The starting design is a 74-residue minibinder that rests its second and fourth helices against a NUDIX hydrolase from Gammaproteobacteria. All structures and binding effects described here come from computation, not experiment.

Target sequence: MKAIRAKSVCLFRNQGKVLLAECFDPAKNEKYLSPVGGGIEFGERSADAAVREVKEELNAEVHNLKLLDIDENLFFYNGRECHEIVFIYEADFKDESFYQKGMISGAESNGDQFEARWYEVERLTCSGVSVYPGGVLAVL

Starting design: QVRLSPAEERLAREMRPYVSSGNEPAQQRALKAAIAARRSGEVSAAGLRRVIDRLGDEMRGNPNLRRQLERVAQ

A model of the two together, with the target as the first chain:
């Protein structure tokens, strides 16, 4: 059954770079980039979901959360129609060592592992690699 | 209806093949073109709003793209 999903994602910025996870859609044979985040649970505020997802996926504490935008995202993923309302936050890592790493390993709640890297924002606008949700590029 | 500068006309022409597409990578090519034009200063915020308006009919099936472009024009 089709459902609208509420999601929170979190952007970390440092010296013109943004942290994005490397993802792959096998149905489209498409590599893409996405900020760390995930579904908002029933009864959970979107800001709390952003904090929880970053802690679950990167084992990181964050602060200075700011809501940048709310994006409505209609798309296909893995052959399925998707409809998401995405709260796009920015935040800072409490542990400064995250800013020194070239690659940060993470795991989604379903056990899927991913790698996140610091990307130059200017290069993202010149590259062929997609960033989803599309509203992320609009706020950087 | 609204006249575009030469730079705004070039941006509109660059974006036009992609703004009506239901294909998300194509939509993102239009978004990236607008971002690049704004970051370089080639097109002002007001200029981008003019381009968005010029392409409005072609984007009517893609309201998220229009909203994202308007955000870039802020």
């Amino acid at each position: 059954m089709k459902a609208i999903r509420a999601k929170s994602v979190c952007l970390f910025r440092n010296q013109g770079k943004v942290l994005l996870a490397e993802c792959f859609d096998p149905a489209k044979n498409e590599k893409y980039l996405s900020p760390v985040g995930g579904g908002i649970e029933f009864g959970e505020r979107s800001a709390d979901a952003a904090v929880r997802e970053v802690k679950e996926e990167l084992n990181a504490e964050v602060h200075n959360l700011k809501l940048l935008d709310i994006d409505e995202n209609l798309f296909f993923y893995n052959g399925r129609e998707c409809h998401e309302i995405v709260f796009i936050y920015e935040a800072d890592f409490k542990d400064e060592s995250f800013y020194q790493k070239g690659m940060i390993s993470g795991a989604e709640s379903n056990g899927d592992q991913f790698e996140a890297r610091w990307y130059e924002v200017e290069r993202l606008t010149c590259s062929g690699v997609s960033v989803y949700p599309g509203g992320v590029l609009a706020v950087l | 209806q609204v006249r575009l500068s030469p730079a705004e006309e070039r941006l509109a022409r660059e974006m036009r093949p992609y703004v009506s597409s239901g294909n998300e990578p194509a939509q993102q090519r239009a978004l990236k073109a607008a971002i690049a034009a704004r970051r370089s200063g080639e097109v002002s915020a007001a200029g981008l709003r003019r381009v968005i308006d010029r392409l409005g009919d072609e984007m009517r099936g893609n309201p998220n793209l229009r909203r994202q472009l308007e955000r870039v024009a802020q």

On binder helix 2, Glu24 forms a salt bridge with target Lys28 and lies against Tyr132. The binder's Gln28 and Lys32 hydrogen-bond to the target backbone between Leu124 and Val131, and its Ile35 covers target Thr125 and Leu137. On helix 4, Asn64, Arg67 and Arg71 meet the acidic target strand running from Leu68 to Glu72. The binder's Gln68 and Val72 rest on the target helix that carries Gly134, Gly135 and Ala138. Each variant is made from, and compared with, the parent sequence, meaning the best design up to that point.

E24R/I35P is a large predicted loss, and the starting design remains the parent sequence. No reliable binding pose emerges. Arginine puts a positive charge where glutamate paired with target Lys28, and proline probably disrupts helix 2 where isoleucine covered target Thr125 and Leu137. Either replacement could be responsible.

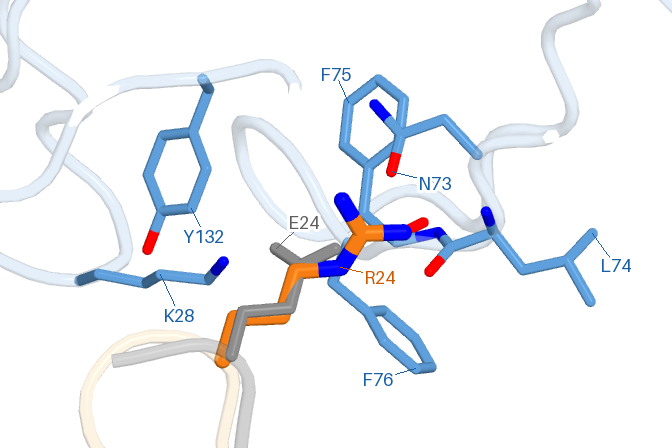
E24R laid onto the earlier design's pose near target Lys28, Phe75 and Tyr132, with the old side chain gray, the new one orange and target residues blue. Here and below, any dashes link polar atoms that lie close in one sampled model; the text counts only contacts that most of the models share.

P25I/K32A is expected to reduce affinity sharply, so it is discarded. The model cannot place this variant with confidence. Binder Pro25 only grazes the target, whereas Lys32 hydrogen-bonds to the backbone of target Leu124, Ser127 and Val129. An alanine side chain cannot make those bonds, which makes K32A the likelier cause, though the pairing leaves this unproven.

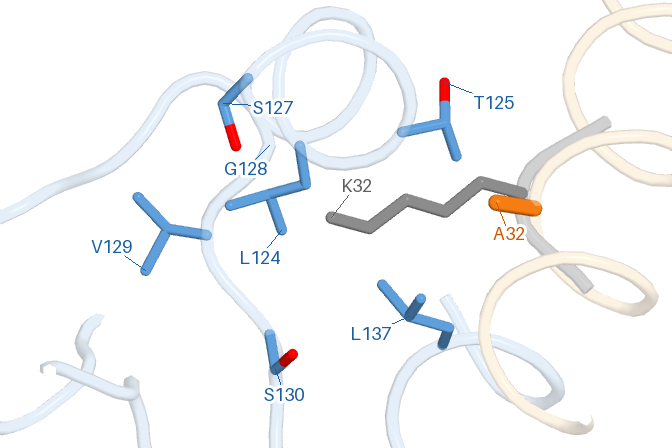
K32A beside target Leu124, Ser127, Val129 and Leu137.

E24V/P25R underperforms in silico and is not kept. Binder Val24 lies against target Phe75 and Tyr132 but cannot pair with Lys28, while the new Arg25 forms a salt bridge with target Glu30. The new ion pair and aromatic contact apparently do not make up for what the two replacements remove.

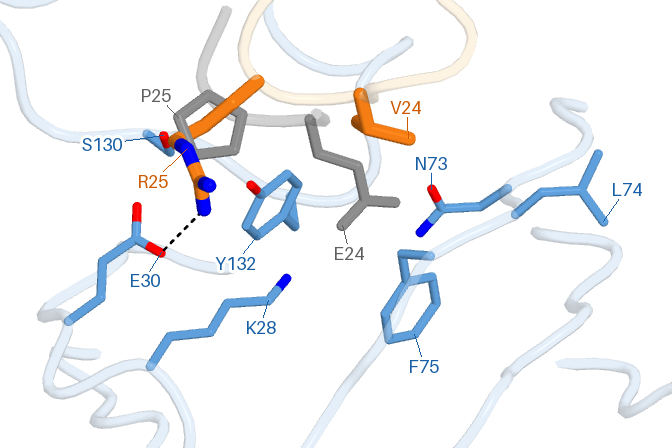
E24V/P25R with target Lys28, Glu30, Phe75 and Tyr132.

With N64H, the modelled interaction gets weaker, and asparagine stays. Histidine preserves the hydrogen bond to the backbone of target Glu72 and adds one to Asp71, although asparagine's packing against Glu72 goes. The ring may be too bulky to sit comfortably along this strand.

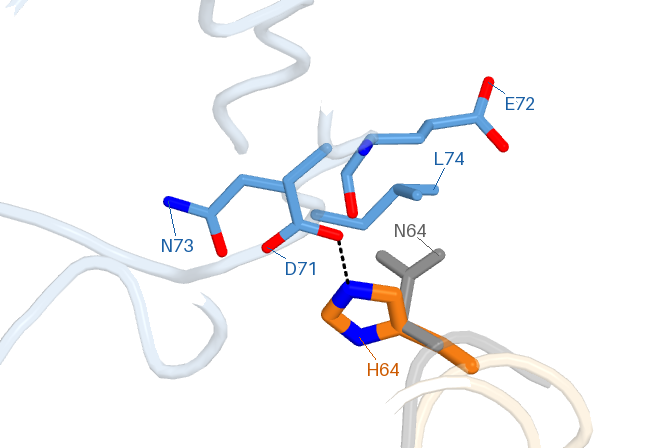
N64H next to target Asp71 and Glu72.

L31M is predicted to be harmless but brings no advantage, leaving the parent sequence unchanged. Leucine at this helix 2 position only brushes target Gly134 and Leu137, while methionine settles against Leu137 and Ala138. Both hydrophobic side chains seem acceptable here.

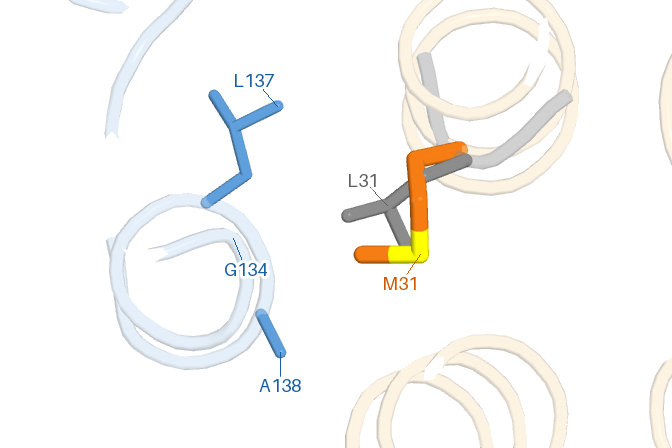
L31M facing target Gly134, Leu137 and Ala138.

Q28N/N64S outperforms the starting design in silico and becomes the parent sequence. Binder Asn28 keeps the hydrogen bond to the backbone of target Val131 and the contact with Ser130, trading packing on Val131 and Leu137 for Tyr132. Binder Ser64 still bonds to the backbone of target Glu72. Elsewhere, the binder's Glu24 now packs against target Lys28, and its Leu31 against Gly134. Shorter side chains that make the same backbone bonds may let the helices seat better, but neither replacement can be credited alone.

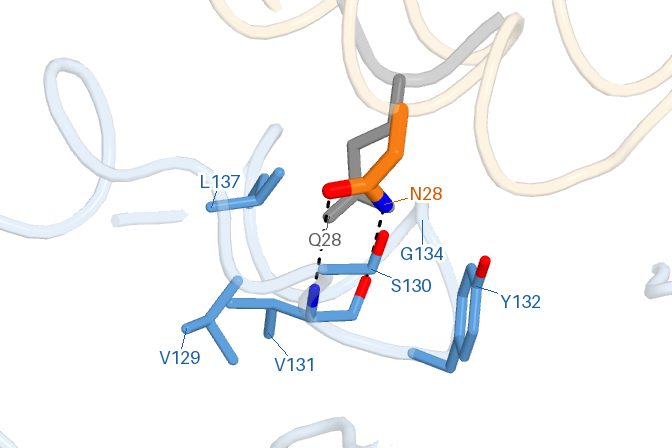
Q28N against target Ser130, Val131 and Tyr132.

I35A/R67K is predicted to be very harmful and is dropped. Binder Ala35 still touches target Thr125 but no longer reaches Leu137. Lys67 keeps the salt bridge to target Asp69, adding another to Asp71 and a hydrogen bond to the Ile70 backbone. Meanwhile, binder Glu24 loses its hold on target Lys28. Reduced hydrophobic cover at position 35 is a plausible cause, though the lysine may contribute despite its added polar contacts.

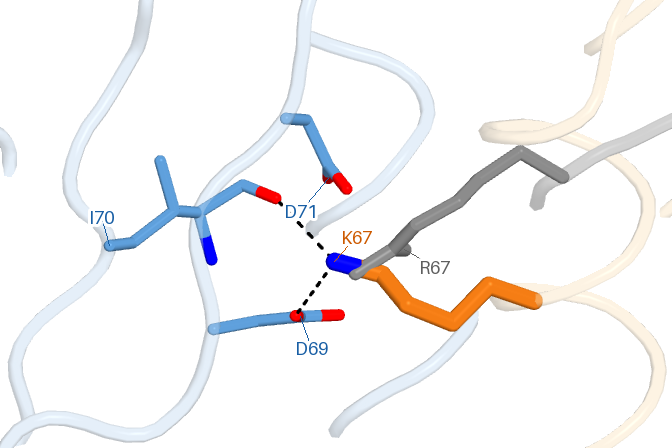
R67K alongside target Asp69, Ile70 and Asp71.

K32Q makes the modelled interaction much weaker, so lysine is retained. In the parent sequence, Lys32 lies across target Thr125 and Leu137 and bonds to the backbone of Ser127 and Val129. Glutamine keeps only the Val129 bond, and the salt bridge from binder Glu24 to target Lys28 also disappears. The site seems to suit a long aliphatic stem with a positive tip that can reach backbone carbonyls.

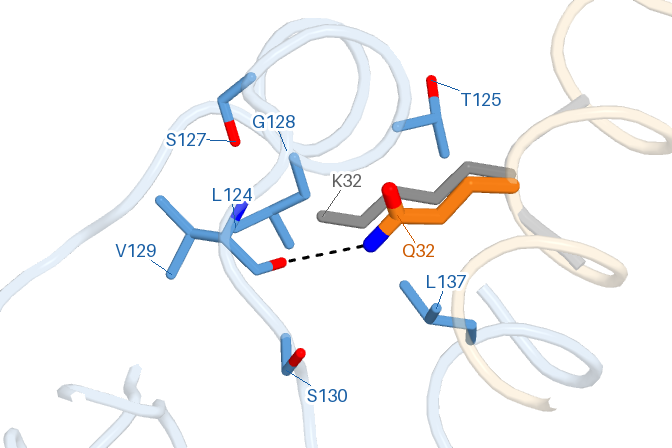
K32Q with target Thr125, Ser127, Val129 and Leu137.

V72F brings a large predicted loss and is rejected. Phenylalanine sits on target Ala138 as valine did, but contacts shift across the binder. Its Glu24 loses target Lys28 and its Leu31 loses Gly134, while new contacts arise at binder positions 24, 25 and 64. This suggests that the large ring pushes the whole binder into a less favorable position.

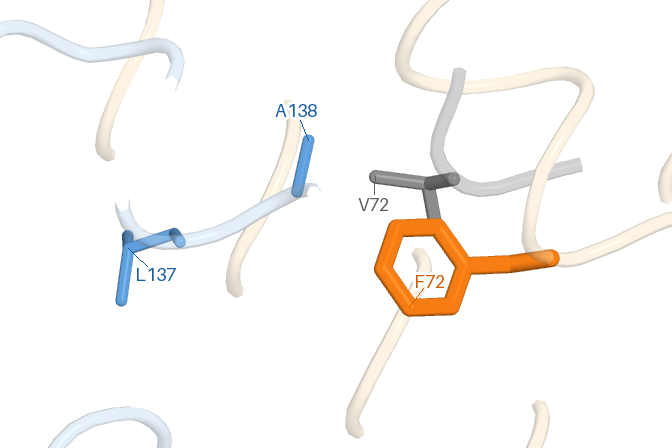
V72F near target Leu137 and Ala138.

E24M/S64F is expected to reduce affinity and is not carried forward. Binder Met24 lies against target Asn73, Phe75 and Tyr132, but gives up glutamate's salt bridge to Lys28 and its hydrogen bond to the Phe76 backbone. Binder Phe64 spreads over target Ile70, Asp71 and Glu72 without serine's backbone bond. Both replacements exchange polar bonds for nonpolar contact, and their effects cannot be separated.

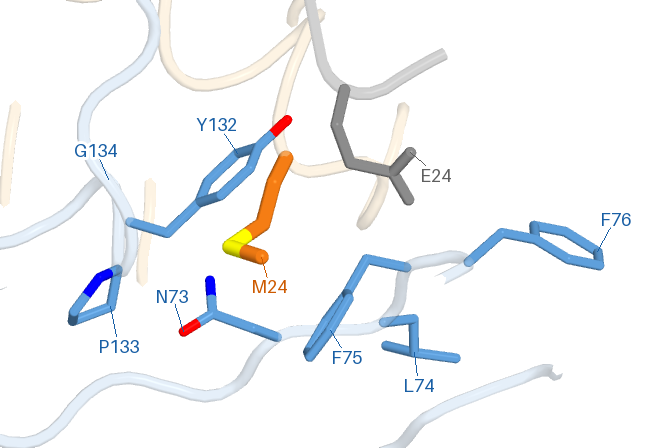
E24M among target Asn73, Phe75, Phe76 and Tyr132.

Q68R is a predicted gain, and this variant becomes the parent sequence. Arginine stays over target Gly134 and Gly135, turns glutamine's hydrogen bond with Asp71 into a salt bridge, and adds a hydrogen bond to Asn73. Binder Glu24 gives up its packing on target Lys28. A long, positive side chain appears well matched to this spot, where it can lie across the glycines and still reach the acidic strand.

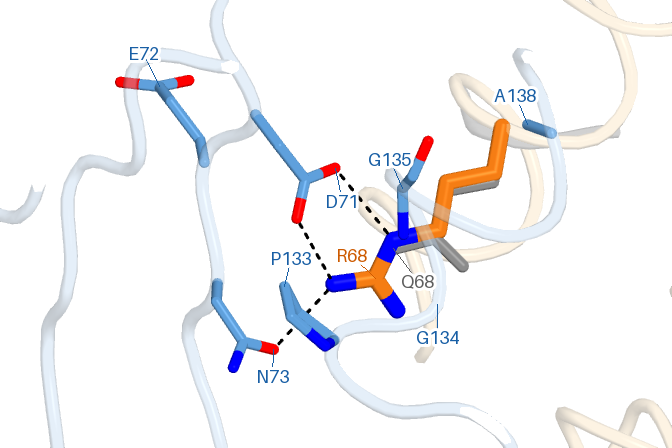
Q68R with target Asp71, Asn73, Gly134 and Gly135.

S64L underperforms badly in silico, and serine stays. Leucine touches target Glu72, but its side chain cannot hydrogen-bond to that residue's backbone. Since histidine kept the bond and still scored below its parent, size probably matters here as well as polarity.

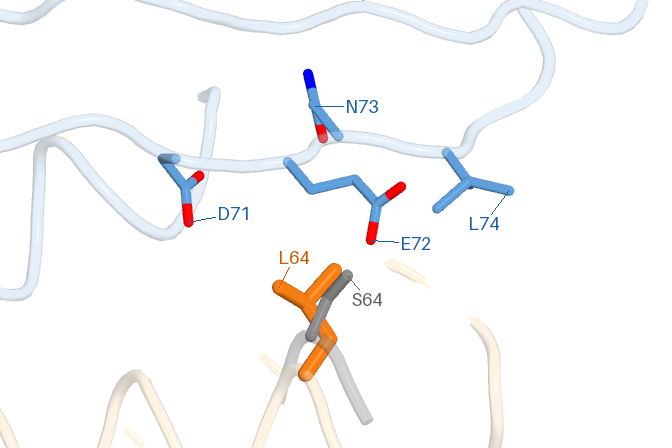
S64L beside target Asp71, Glu72 and Asn73.

K32H is predicted to be harmful and is set aside. Histidine bonds to the backbone of target Thr125 and Val129 and packs against them, along with Gly128 and Leu137. However, the Ser127 bond is gone, and binder Arg71 loses its salt bridge to target Asp69. Like glutamine, histidine may lack the reach and dependable charge of lysine.

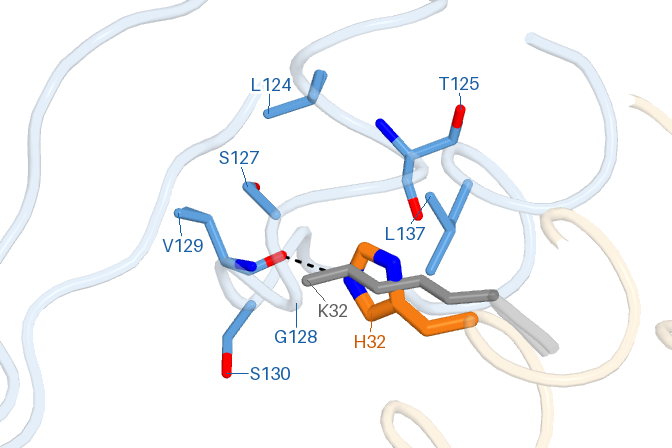
K32H within target Thr125, Ser127, Gly128, Val129 and Leu137.

For P25L/R68H, the modelled interaction gets far weaker, and neither replacement is kept. Binder Leu25 makes only glancing contact, much as proline did. His68 still covers target Gly134 and Gly135 and also touches Ala138, but it holds Asp71 by a hydrogen bond instead of a salt bridge and misses Asn73. This undoes what arginine added, although removing the proline could also affect the binder's own fold.

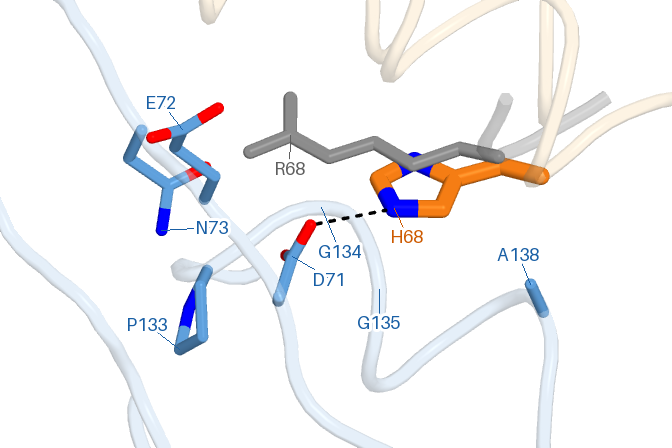
R68H near target Asp71, Asn73, Gly134 and Gly135.

S64F/R67H is expected to reduce affinity greatly, so the parent sequence stands. Binder Phe64 rests on target Glu72 without the backbone bond, and His67 offers target Asp69 a hydrogen bond in place of a salt bridge. Binder Arg71 also comes away from target Val139. Both replacements plausibly loosen the grip of helix 4 on the strand.

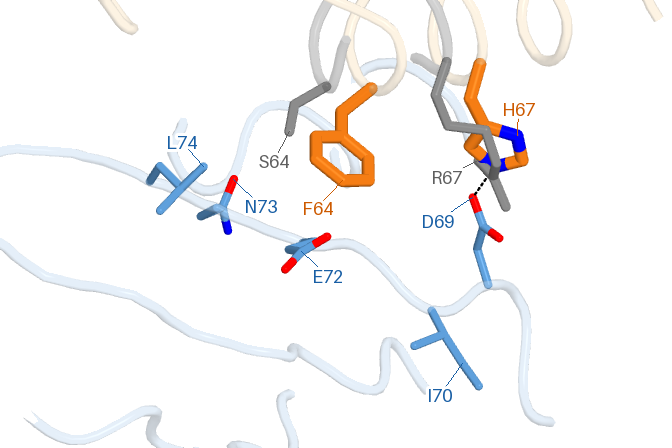
S64F/R67H along target Asp69, Ile70 and Glu72.

I35L/R39H is predicted to be helpful, and both replacements enter the parent sequence. Binder Leu35 keeps target Thr125 and moves from Leu137 to Leu140. Arg39 hardly met the target, whereas His39 hydrogen-bonds to the backbone of Leu140. The binder's Lys32 gains contact with target Leu124, and its Ala36 with Thr125, although Ser64 loses its bond to target Glu72. This part of helix 2 seems to fit more snugly, with the credit belonging to the pair.

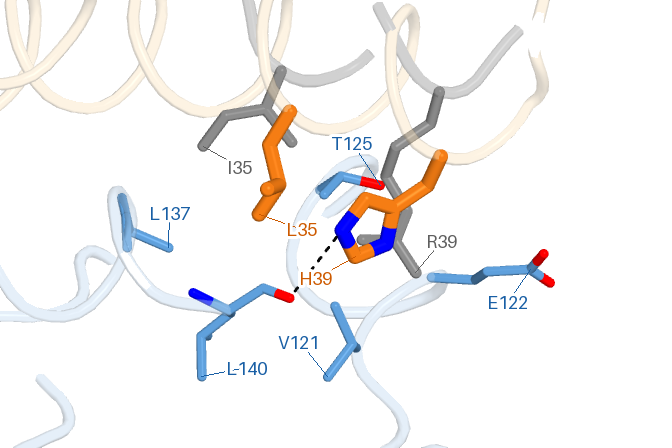
I35L/R39H against target Thr125, Leu137 and Leu140.

P25E/R71I gives a severe predicted loss and is abandoned. No dependable pose is found. Binder Arg71 bonds to the backbone of target Leu68, pairs with Asp69 and lies across Ala138 and Val139, and isoleucine cannot supply the polar part of that role. Binder Glu25 also brings a negative charge near target Glu30, so either replacement may be at fault.

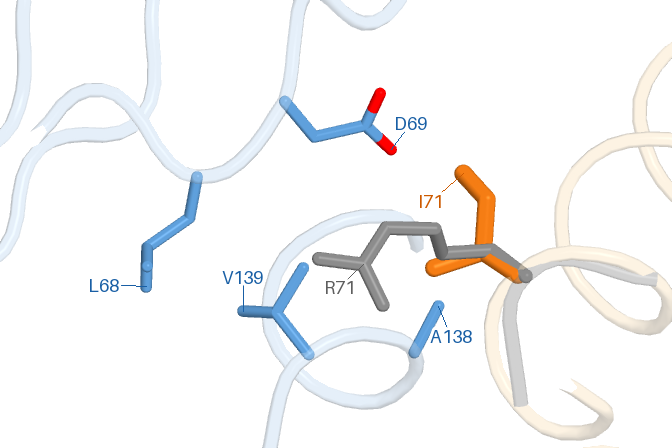
R71I laid onto the earlier design's pose, with target Leu68, Asp69, Ala138 and Val139.

R67N underperforms in silico, so arginine is retained. The short, neutral asparagine loses the salt bridge to target Asp69 and finds no lasting contact of its own. Nearby, binder Arg71 loses its bond to the backbone of target Leu68. The charge and reach of Arg67 probably help hold this part of the helix in place.

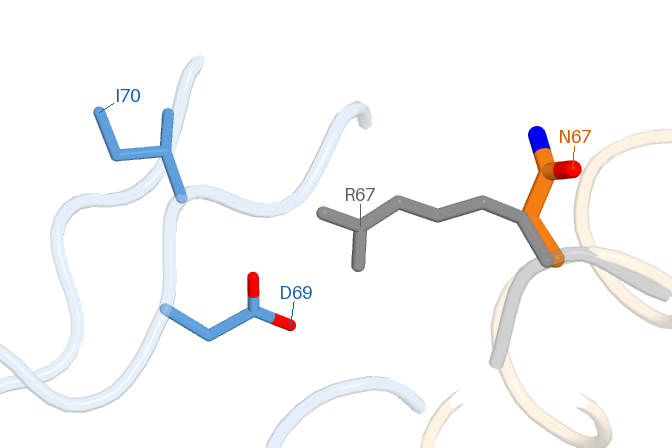
R67N opposite target Asp69 and Ile70.

A36E is expected to reduce affinity, and alanine stays. Both side chains touch target Thr125, so the contacts do not explain the difference. Repulsion from nearby target Glu122 is one possibility.

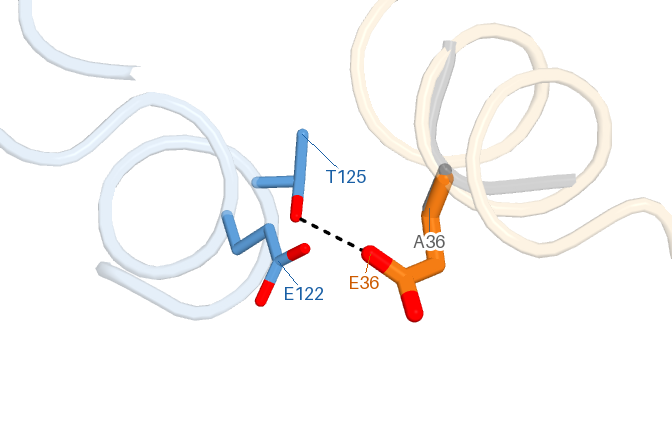
A36E near target Glu122 and Thr125.

The best design overall carries Q28N/I35L/R39H/N64S/Q68R. It outperforms the starting design by a wide margin in silico, and its interface is predicted with confidence.

Final design: QVRLSPAEERLAREMRPYVSSGNEPAQNRALKAALAARHSGEVSAAGLRRVIDRLGDEMRGNPSLRRRLERVAQ

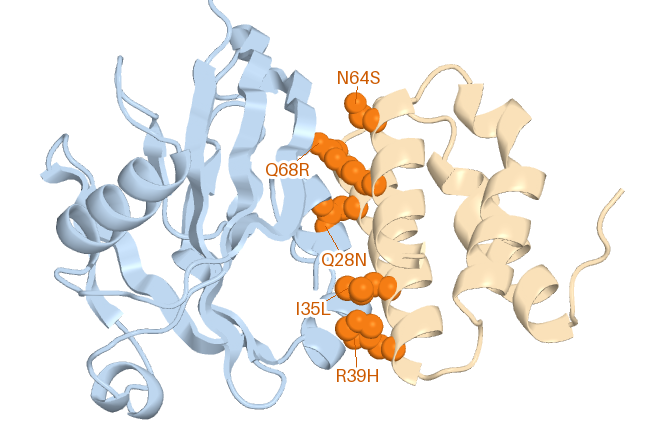
The whole final complex, with the target pale blue, the binder pale orange and the side chains that differ from the start shown as orange spheres.

Against this target, the predictions favor long, positive side chains on helix 4 facing the acidic strand. Binder Arg67 and Arg71 pair with target Asp69, and Arg68 pairs with Asp71 while covering Gly134 and Gly135. Beside them, binder position 64 does best with a small polar residue, and position 72 prefers valine to a large ring over target Ala138.

On helix 2, the predictions favor lysine at position 32, bonded to the backbone of target Ser127 and Val129, and a short amide at 28 for the Val131 backbone. Leucine at 35 with histidine at 39 engages target Thr125 and Leu140. Position 31 accepts leucine or methionine, and 36 prefers alanine to glutamate. Glu24, which pairs with target Lys28, and Pro25 are best kept, although neither is ever replaced alone.

The changes to avoid are bulk at binder positions 64 and 72, substitutes for Lys32, loss of positive charge at 67, 68 or 71, and probably alanine or proline at 35. Added contacts alone are a poor guide, since several variants gain them and are still predicted to bind more weakly.